# An antibody Fv against a Treponema HMA2 domain-containing protein

One arginine stood out at this site, lying between two others on the strands of the target, an HMA2 domain-containing protein from Treponema sp. Beside them were a pair of phenylalanines and a helical surface. Every structure and binding outcome here was computed, and none was measured.

Target sequence: MNISSFFPGRIRIRDEVLKDAEISGALRAAIESHEAIKNIDHNLRTGSVLIEYYVSKLPVEKLLTFQKELMELQQLCEHYNGKDKSAILKKIGELKEKLAL

Starting Fv: VH: DVQLQESGPSLVKPSQTLSLTCSVTGDSIEDGEWSWIRKFPGNRLEYMGYVTDSGSTEYNPSLKSRISITRDTSKNQYYLDLNSVTTEDTATYYCANGDLEYWGQGTLVTVSA VL: DIVLTQSPATLSVTPGNSVSLSCRASQSGYSLLHWYQQKSHESPRLLIKAISTRASGIPSRFSGSGSGTDFTLSINSVETEDFGMYFCQQNGTDNTTFGGGTKLEIK

In silico complex, binder last:
Amino acid sequence: MNISSFFPGRIRIRDEVLKDAEISGALRAAIESHEAIKNIDHNLRTGSVLIEYYVSKLPVEKLLTFQKELMELQQLCEHYNGKDKSAILKKIGELKEKLAL
Amino acid sequence: DVQLQESGPSLVKPSQTLSLTCSVTGDSIEDGEWSWIRKFPGNRLEYMGYVTDSGSTEYNPSLKSRISITRDTSKNQYYLDLNSVTTEDTATYYCANGDLEYWGQGTLVTVSA
Amino acid sequence: DIVLTQSPATLSVTPGNSVSLSCRASQSGYSLLHWYQQKSHESPRLLIKAISTRASGIPSRFSGSGSGTDFTLSINSVETEDFGMYFCQQNGTDNTTFGGGTKLEIK
């Protein structure tokens, strides 16, 4: 999953795997309950997820602590064949758990 | 292959509206943030603002009273209108995507009587 | 607005030597810093994103570093095609800003 734009309070992620409603929905479910999240918007046609958030609750230094997890997720998405989602969904679940800390 | 290209007049008179078009190919503007940037004589870059897929905008506060950025997703184009121009608005104008990775070639606009 | 101050304004170098370009932000903690190259009559070219990540197709002689308010673009063994303007850039909560630029020129 690739960050296609990043402004304070506004992150857009774009990837072909996000055209799949189950994967896109799992990503939304993993992050939507976090106190910093203002809004999440999906575009399944383009494979895009827009995340709007409160900068004071999620400063850039904290976002950088997820770099390893995001790189691992990106690698899984690069090898996605359109059929087996289980590794991607598992990694999204691990991201959810880290966000709760 | 994402490509952006600016078009519009190269000469505008003071007090008129400067209007430019950015044509995007290889990607859809129905998704993302789509920016305008200008470079003044003397190599100073100024970010002007963006329009989003929902039509919302963010503008440079110094331009907010004079600027409008709009889009037409059916044409895959977005637009800059800068009102009440002066000679200080003479610059090369660029369009670019949200993370400023893809830029148009730039178009010089001269504001002169 | 976050002010980005680049130094030096002009840097003269003999090809083959290494240089460092400085960008200082007036505040920290708001955004990631990016670096651009602009040669005469060309559009800006993204070199380094998010402080230290080279953009696709950028030679390994370019590297970025820094933290807090102090950031550096390093060019190891400058080549003749490297001469031109270099800008740093960041996205603030109210406005995106660029540094004033450093001109890299042949000595």

Numbering runs sequentially along each chain, without an antibody scheme. Binder residues carry VH or VL, and unprefixed residues belong to the target. That central arginine was R12, between R10 and R14. A script chose the substitutions, building each mutant on the current lead, initially the starting Fv.

## The VH loops and the arginines

We began with VH G32W, at a CDR-H1 glycine that only grazed R12. With tryptophan introduced, binding was predicted to weaken. No reliable pose emerged, perhaps because the large ring fitted poorly beside the arginines.

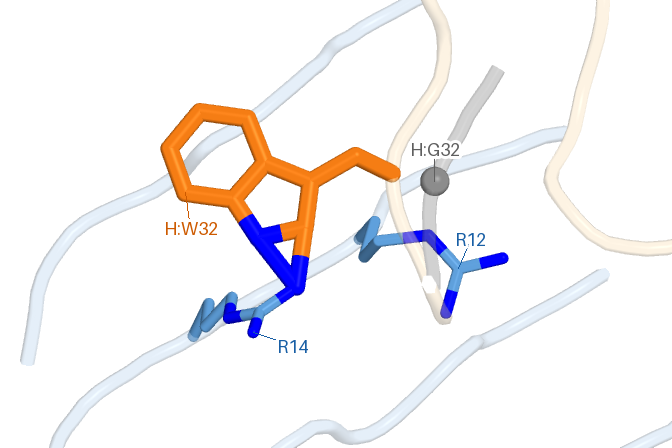
VH G32W near target R12 and R14, with the old side chain gray, the new one orange and target residues blue. Only one of the repeated predictions is pictured each time, with dashes for its possible hydrogen bonds; the text goes by what most predictions agree on, which may be fewer bonds.

Next came VH E30Y + VH D31R + VH E33Q + VL G29R. VH E30 had formed a salt bridge with R45, VH D31 with R12 and R14, and VH E33 with R10 and R12, while VL G29 brushed V60 and E61. Given these substitutions, the model expected greatly diminished binding. It could not place the Fv confidently. Trading acids for neutral and positive groups opposite arginines was the likely trouble, though no single change could be blamed.

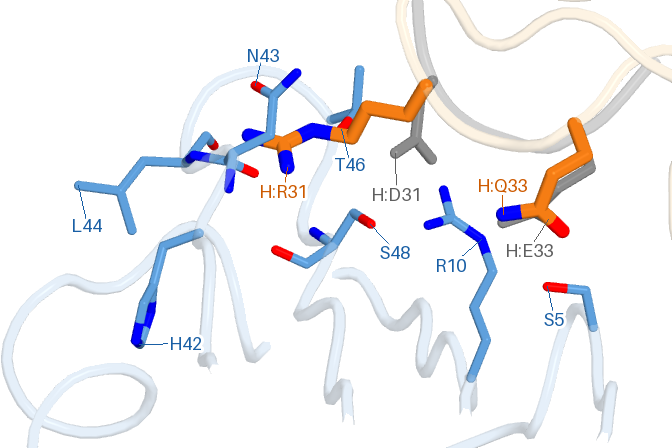
VH E33Q + VH D31R laid onto the earlier design's pose, with target S5, R10, H42, N43, L44, T46 and S48.

VH D27N altered an aspartate that paired with R14. Per the model, it probably lowered affinity. The pose became uncertain, and since asparagine keeps roughly the same shape, the missing charge seemed responsible.

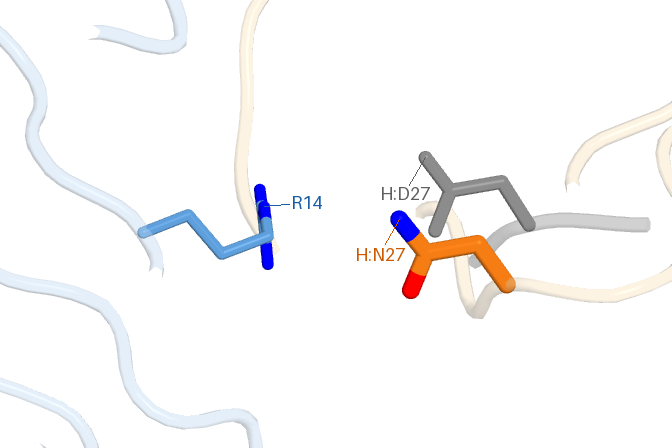
VH D27N beside target R14.

In VH D31V + VH G32D + VL G29S + VL N91S, the glycines had made only glancing contacts. VH D31 had engaged R12, R14, T46 and S48, and VL N91 had hydrogen-bonded to the F6 backbone and rested on F7. This form performed far worse than the current lead in the prediction. No dependable pose resulted. Losing those polar contacts may have mattered, but the individual effects were inseparable.

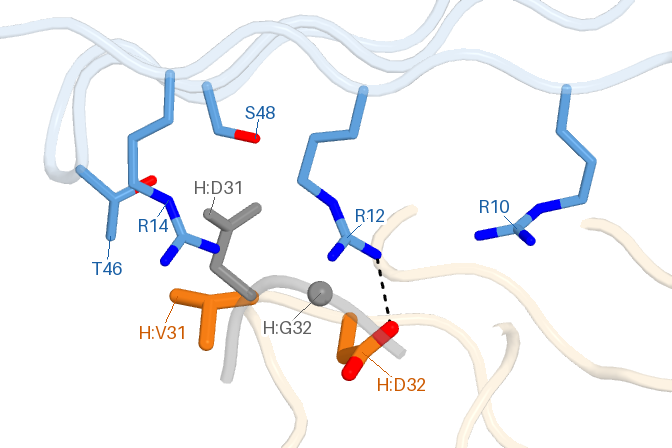
VH D31V + VH G32D with target R10, R12, R14, T46 and S48.

VH D53N changed a CDR-H2 aspartate that was salt-bridged to R12. Its computed effect was to weaken binding sharply. The model settled on no clear arrangement, suggesting that an amide could not stand in for this carboxylate.

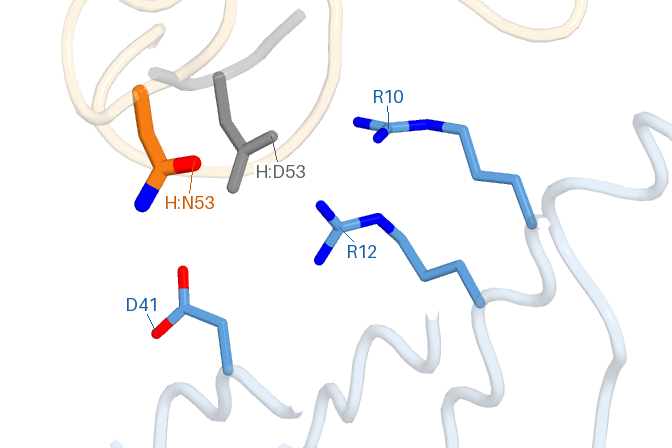
VH D53N with target R10, R12 and D41.

## CDR-H3 and the S4–F7 strand

VH G98R replaced a glycine lying lightly against S5 and F7. Once arginine was introduced, predicted binding fell steeply. There was no trustworthy pose. A long, positive side chain may have crowded the strand or been repelled by R10.

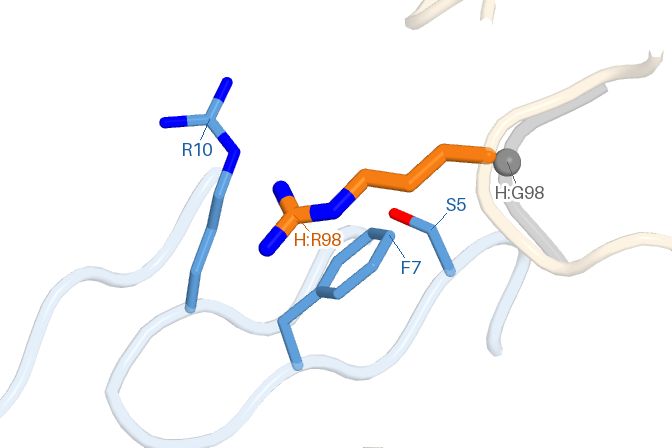
VH G98R laid onto the earlier design's pose, with target S5, F7 and R10.

VH D99A + VL S31G + VL T96V changed residues with faint contacts: VH D99 to S4 and S5, VL S31 to V60, and VL T96 to F7. Given this trio, the model expected improved binding, and the mutant became the current lead. VH A99 lay against S4 and made a backbone-to-backbone hydrogen bond with it, while VL G31 stayed peripheral. VL V96 and framework VH Y47 packed against F7, and VL L32 reached L63. Less polar side chains plausibly let the surfaces sit closer, though the credit belonged to the set.

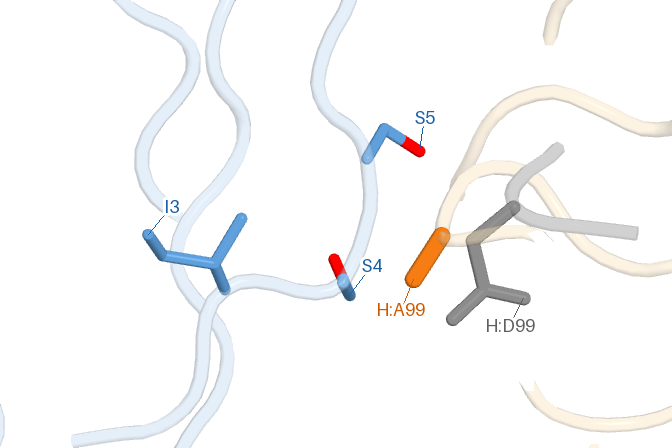
VH D99A alongside target I3, S4 and S5.

## Around R10 and R12

VH T52L replaced a threonine that by now scarcely met R10. According to the model, it probably reduced affinity. Leucine did pack against R10, and VH D31 gained a hydrogen bond to N43, but VL L32 lost L63 and VL A50 lost Q67. The extra bulk may have shifted the Fv away from the helical surface.

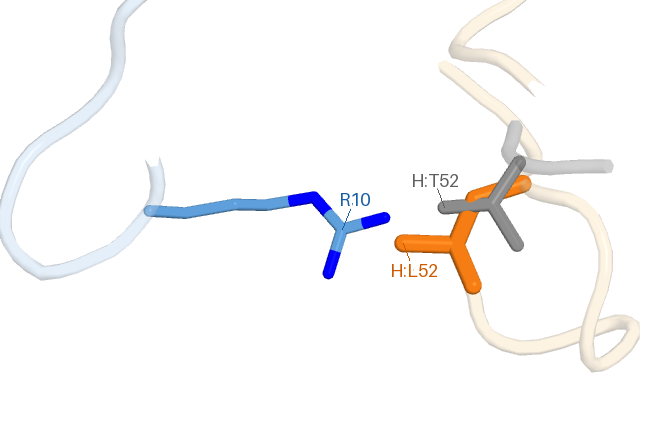
VH T52L next to target R10.

VH E33D shortened a glutamate that hydrogen-bonded to S5, touched F7 and formed salt bridges with R10 and R12. In the prediction, this form outperformed the current lead, and so replaced it. Aspartate kept all those contacts. VH Y50 gained packing against R10, VH D31 exchanged its R14 salt bridge for a backbone hydrogen bond, and VL V96 eased off F7. The shorter acid perhaps fitted more snugly, although the contacts gave no clear explanation.

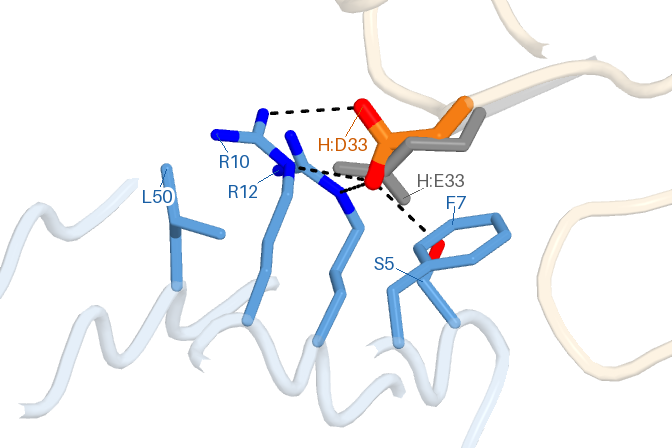
VH E33D with target S5, F7, R10, R12 and L50.

VH G32D then appeared alone, at the glycine that skimmed R12. What it did to modelled binding was strengthen it, and it was carried forward. The aspartate hydrogen-bonded to S4 and formed salt bridges with R12 and R14. VH D31 switched from R12 to R45, which VH E30 released. A compact acid apparently suited this spot. The same substitution had been part of a much poorer mutant on an earlier lead, so a group's outcome need not describe each member.

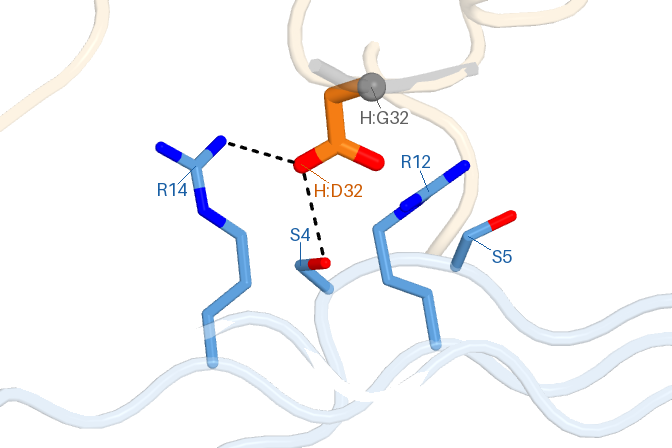
VH G32D with target S4, S5, R12 and R14.

## The VL contacts and the acidic VH loops

The following mutant was VH D53Q + VL H34F + VL A50R + VL V96L. VH D53 had paired with R10 and R12, VL H34 had packed against F6 and VL A50 against Q67, and VL V96 had brushed F7 and P8. When these were introduced, binding was predicted to weaken drastically. No credible pose was found. Neutralizing VH D53 echoed the asparagine result, but the larger VL side chains could also have contributed.

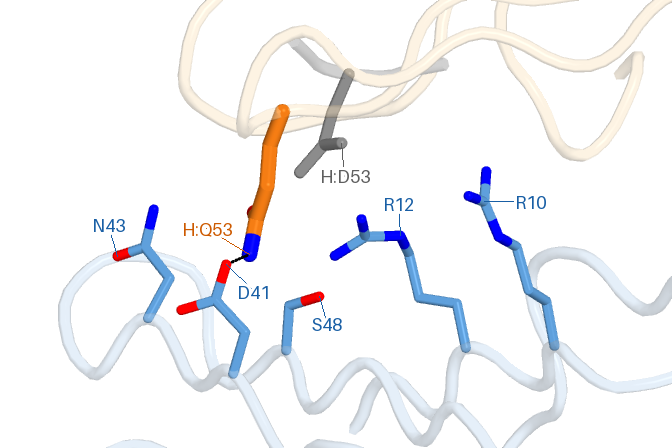
VH D53Q with target R10, R12, D41, N43 and S48.

VH D32N + VL I51L + VL T53R + VL N95G changed the acid holding S4, R12 and R14. VL I51 had leaned on L64 and VL T53 on M71, with VL N95 just reaching P8. Given this set, the model expected diminished binding. VH N32 hydrogen-bonded to the S4 backbone but made no salt bridges. VL L51 kept L64 and VL R53 hydrogen-bonded to Q74, while VL L32 lost L63 and L64. Both the lost charge and the looser packing were plausible causes.

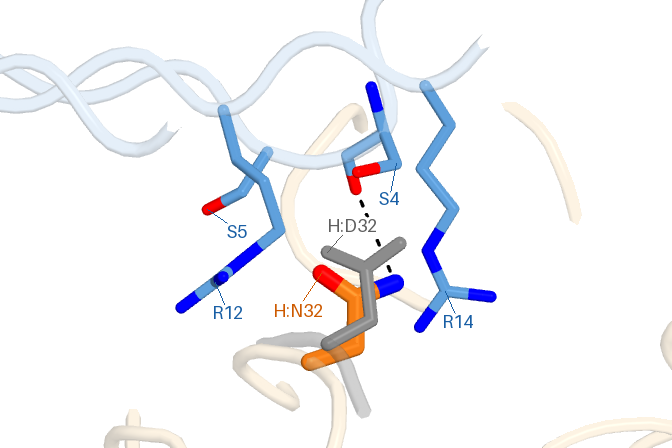
VH D32N with target S4, S5, R12 and R14.

VL T93E placed an acid where a CDR-L3 threonine grazed P8 and V55. Per the model, it probably left affinity about the same, and the current lead stayed. Glutamate made the same slight contacts, presumably finding no positive partner there.

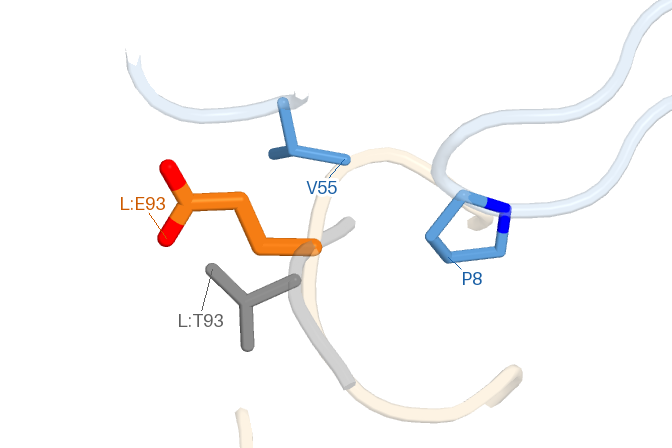
VL T93E near target P8 and V55.

VH D31W replaced the aspartate that now paired with R45 and rested against T46. This form fared worse than the current lead in the calculation. Tryptophan packed against both residues, which apparently did not repay the lost salt bridge.

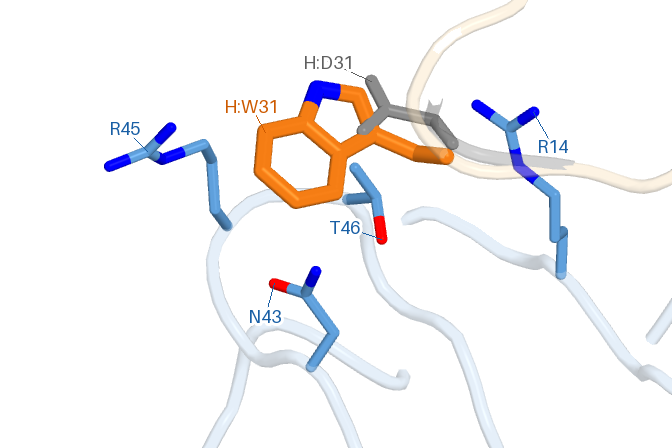
VH D31W with target R14, N43, R45 and T46.

In VH D32A + VH T52S + VH D53S + VL N95H, the aspartates had between them engaged R10, R12 and R14. VH T52 had packed against R10, and VL N95 had skimmed P8. The predicted effect was to weaken binding. VH A32 and VH S52 made only marginal contact, and VH S53 kept a hydrogen bond to R12. VH D31 swung from R45 back to R12, perhaps partly compensating for the missing acids, while VL packing against L64 and Q67 was lost.

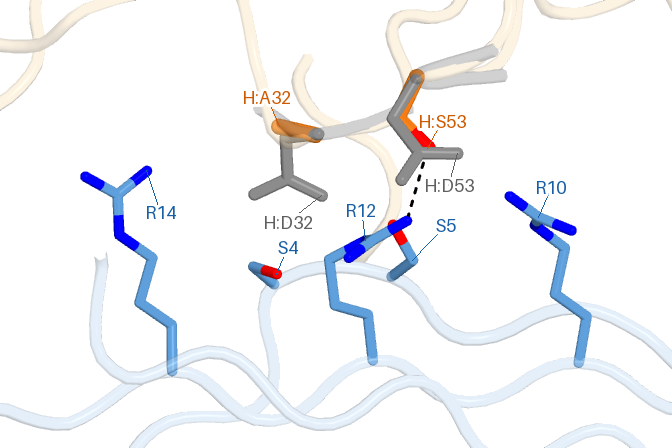
VH D32A + VH D53S with target S4, S5, R10, R12 and R14.

## Around F7 and R10

VH Y50Q + VL G29S + VL I51H + VL G92M changed a tyrosine lying against F7 and R10, and an isoleucine against L64. VL G29 had been close to V60, and VL G92 to P8 and V55. With these introduced, binding was predicted to be far weaker. The model offered no convincing pose. Lost aromatic and aliphatic packing was a reasonable suspect, though nothing isolated it.

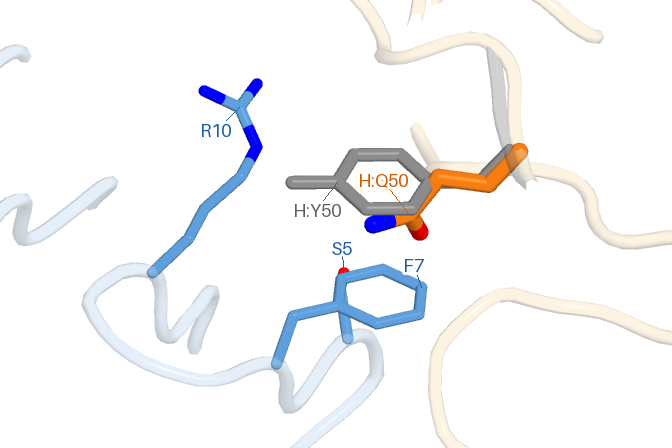
VH Y50Q laid onto the earlier design's pose, with target S5, F7 and R10.

Then came VH L100F + VH E101A + VL I51V + VL G92S. VH L100 had lacked any consistent contact, VH E101 had brushed I3, VL I51 had packed against L64, and VL G92 had grazed P8 and V55. Given these substitutions, the model expected improved binding, and all were kept. VH F100 packed against F7, VH N97 and VH G98 hydrogen-bonded to the S4 backbone, and VH A99 reached I3. VH A101 and VL V51 made no lasting contact, and VL S92 only light ones. A better-seated CDR-H3 may explain the gain, but no substitution was tested alone.

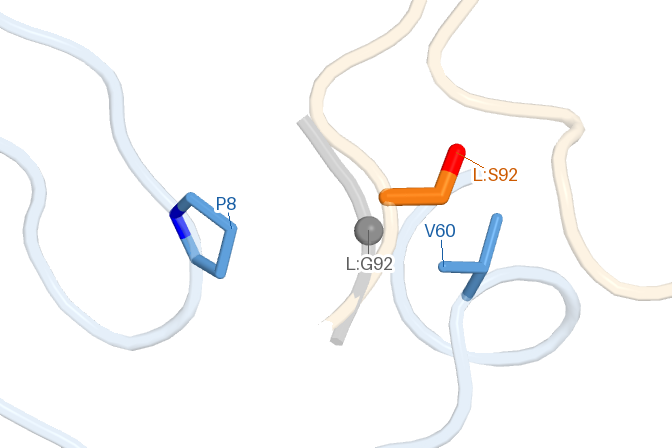
VL G92S near target P8 and V60.

VH T52D put an acid in place of the threonine packed against R10. By the model's account, affinity was probably little changed, so the current lead remained. Aspartate kept the packing and added a salt bridge, perhaps worth little because VH D33 and VH D53 already paired with R10.

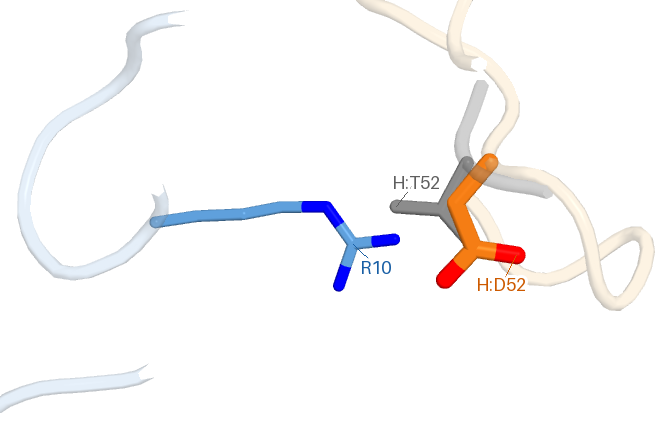
VH T52D beside target R10.

## What the target wants

The best design carried VH G32D + VH E33D + VH D99A + VH L100F + VH E101A and VL S31G + VL I51V + VL G92S + VL T96V. Its interface was confidently modelled, and its predicted binding was far better than that of the start.

Final Fv: VH: DVQLQESGPSLVKPSQTLSLTCSVTGDSIEDDDWSWIRKFPGNRLEYMGYVTDSGSTEYNPSLKSRISITRDTSKNQYYLDLNSVTTEDTATYYCANGAFAYWGQGTLVTVSA VL: DIVLTQSPATLSVTPGNSVSLSCRASQSGYGLLHWYQQKSHESPRLLIKAVSTRASGIPSRFSGSGSGTDFTLSINSVETEDFGMYFCQQNSTDNVTFGGGTKLEIK

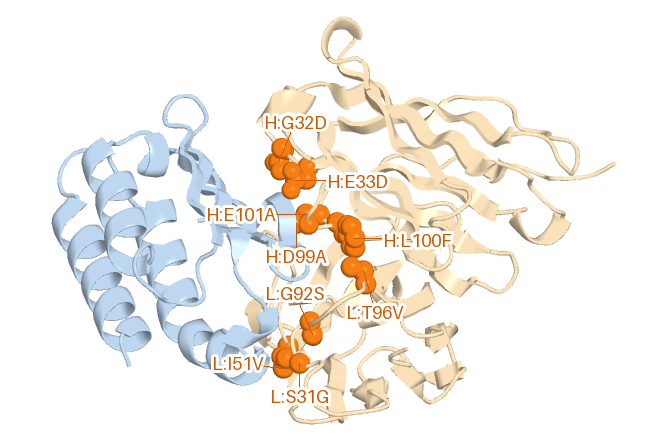
The final complex, with the target pale blue, the binder pale orange and side chains that differ from the start as orange spheres.

Above all, the predictions favored short acids facing the arginines: VH D27 for R14, VH D31 for R45, VH D32 for R12 and R14, and VH D33 and VH D53 for R10 and R12. Single substitutions supported each of these.

They also favored small residues at VH G98 and VH A99, where CDR-H3 hydrogen-bonded to the target's backbone. Aromatic and nonpolar side chains met the phenylalanines, with VH Y47, VH Y50, VH F100 and VL V96 against F7, and VL L32 and VL H34 against F6. On the helical surface, VL L32 covered V60 and L64, and CDR-L2 met Q67 and M71. Support for this packing came from the modelled contacts and combined mutants, so it was less direct.

The predictions argued against neutralizing the acids, against bulk at VH positions 31, 32 and 52, and against arginine at VH 98. Extra acids at VH 52 and VL 93 brought no clear gain, suggesting that negative charge helped only where an arginine could use another partner.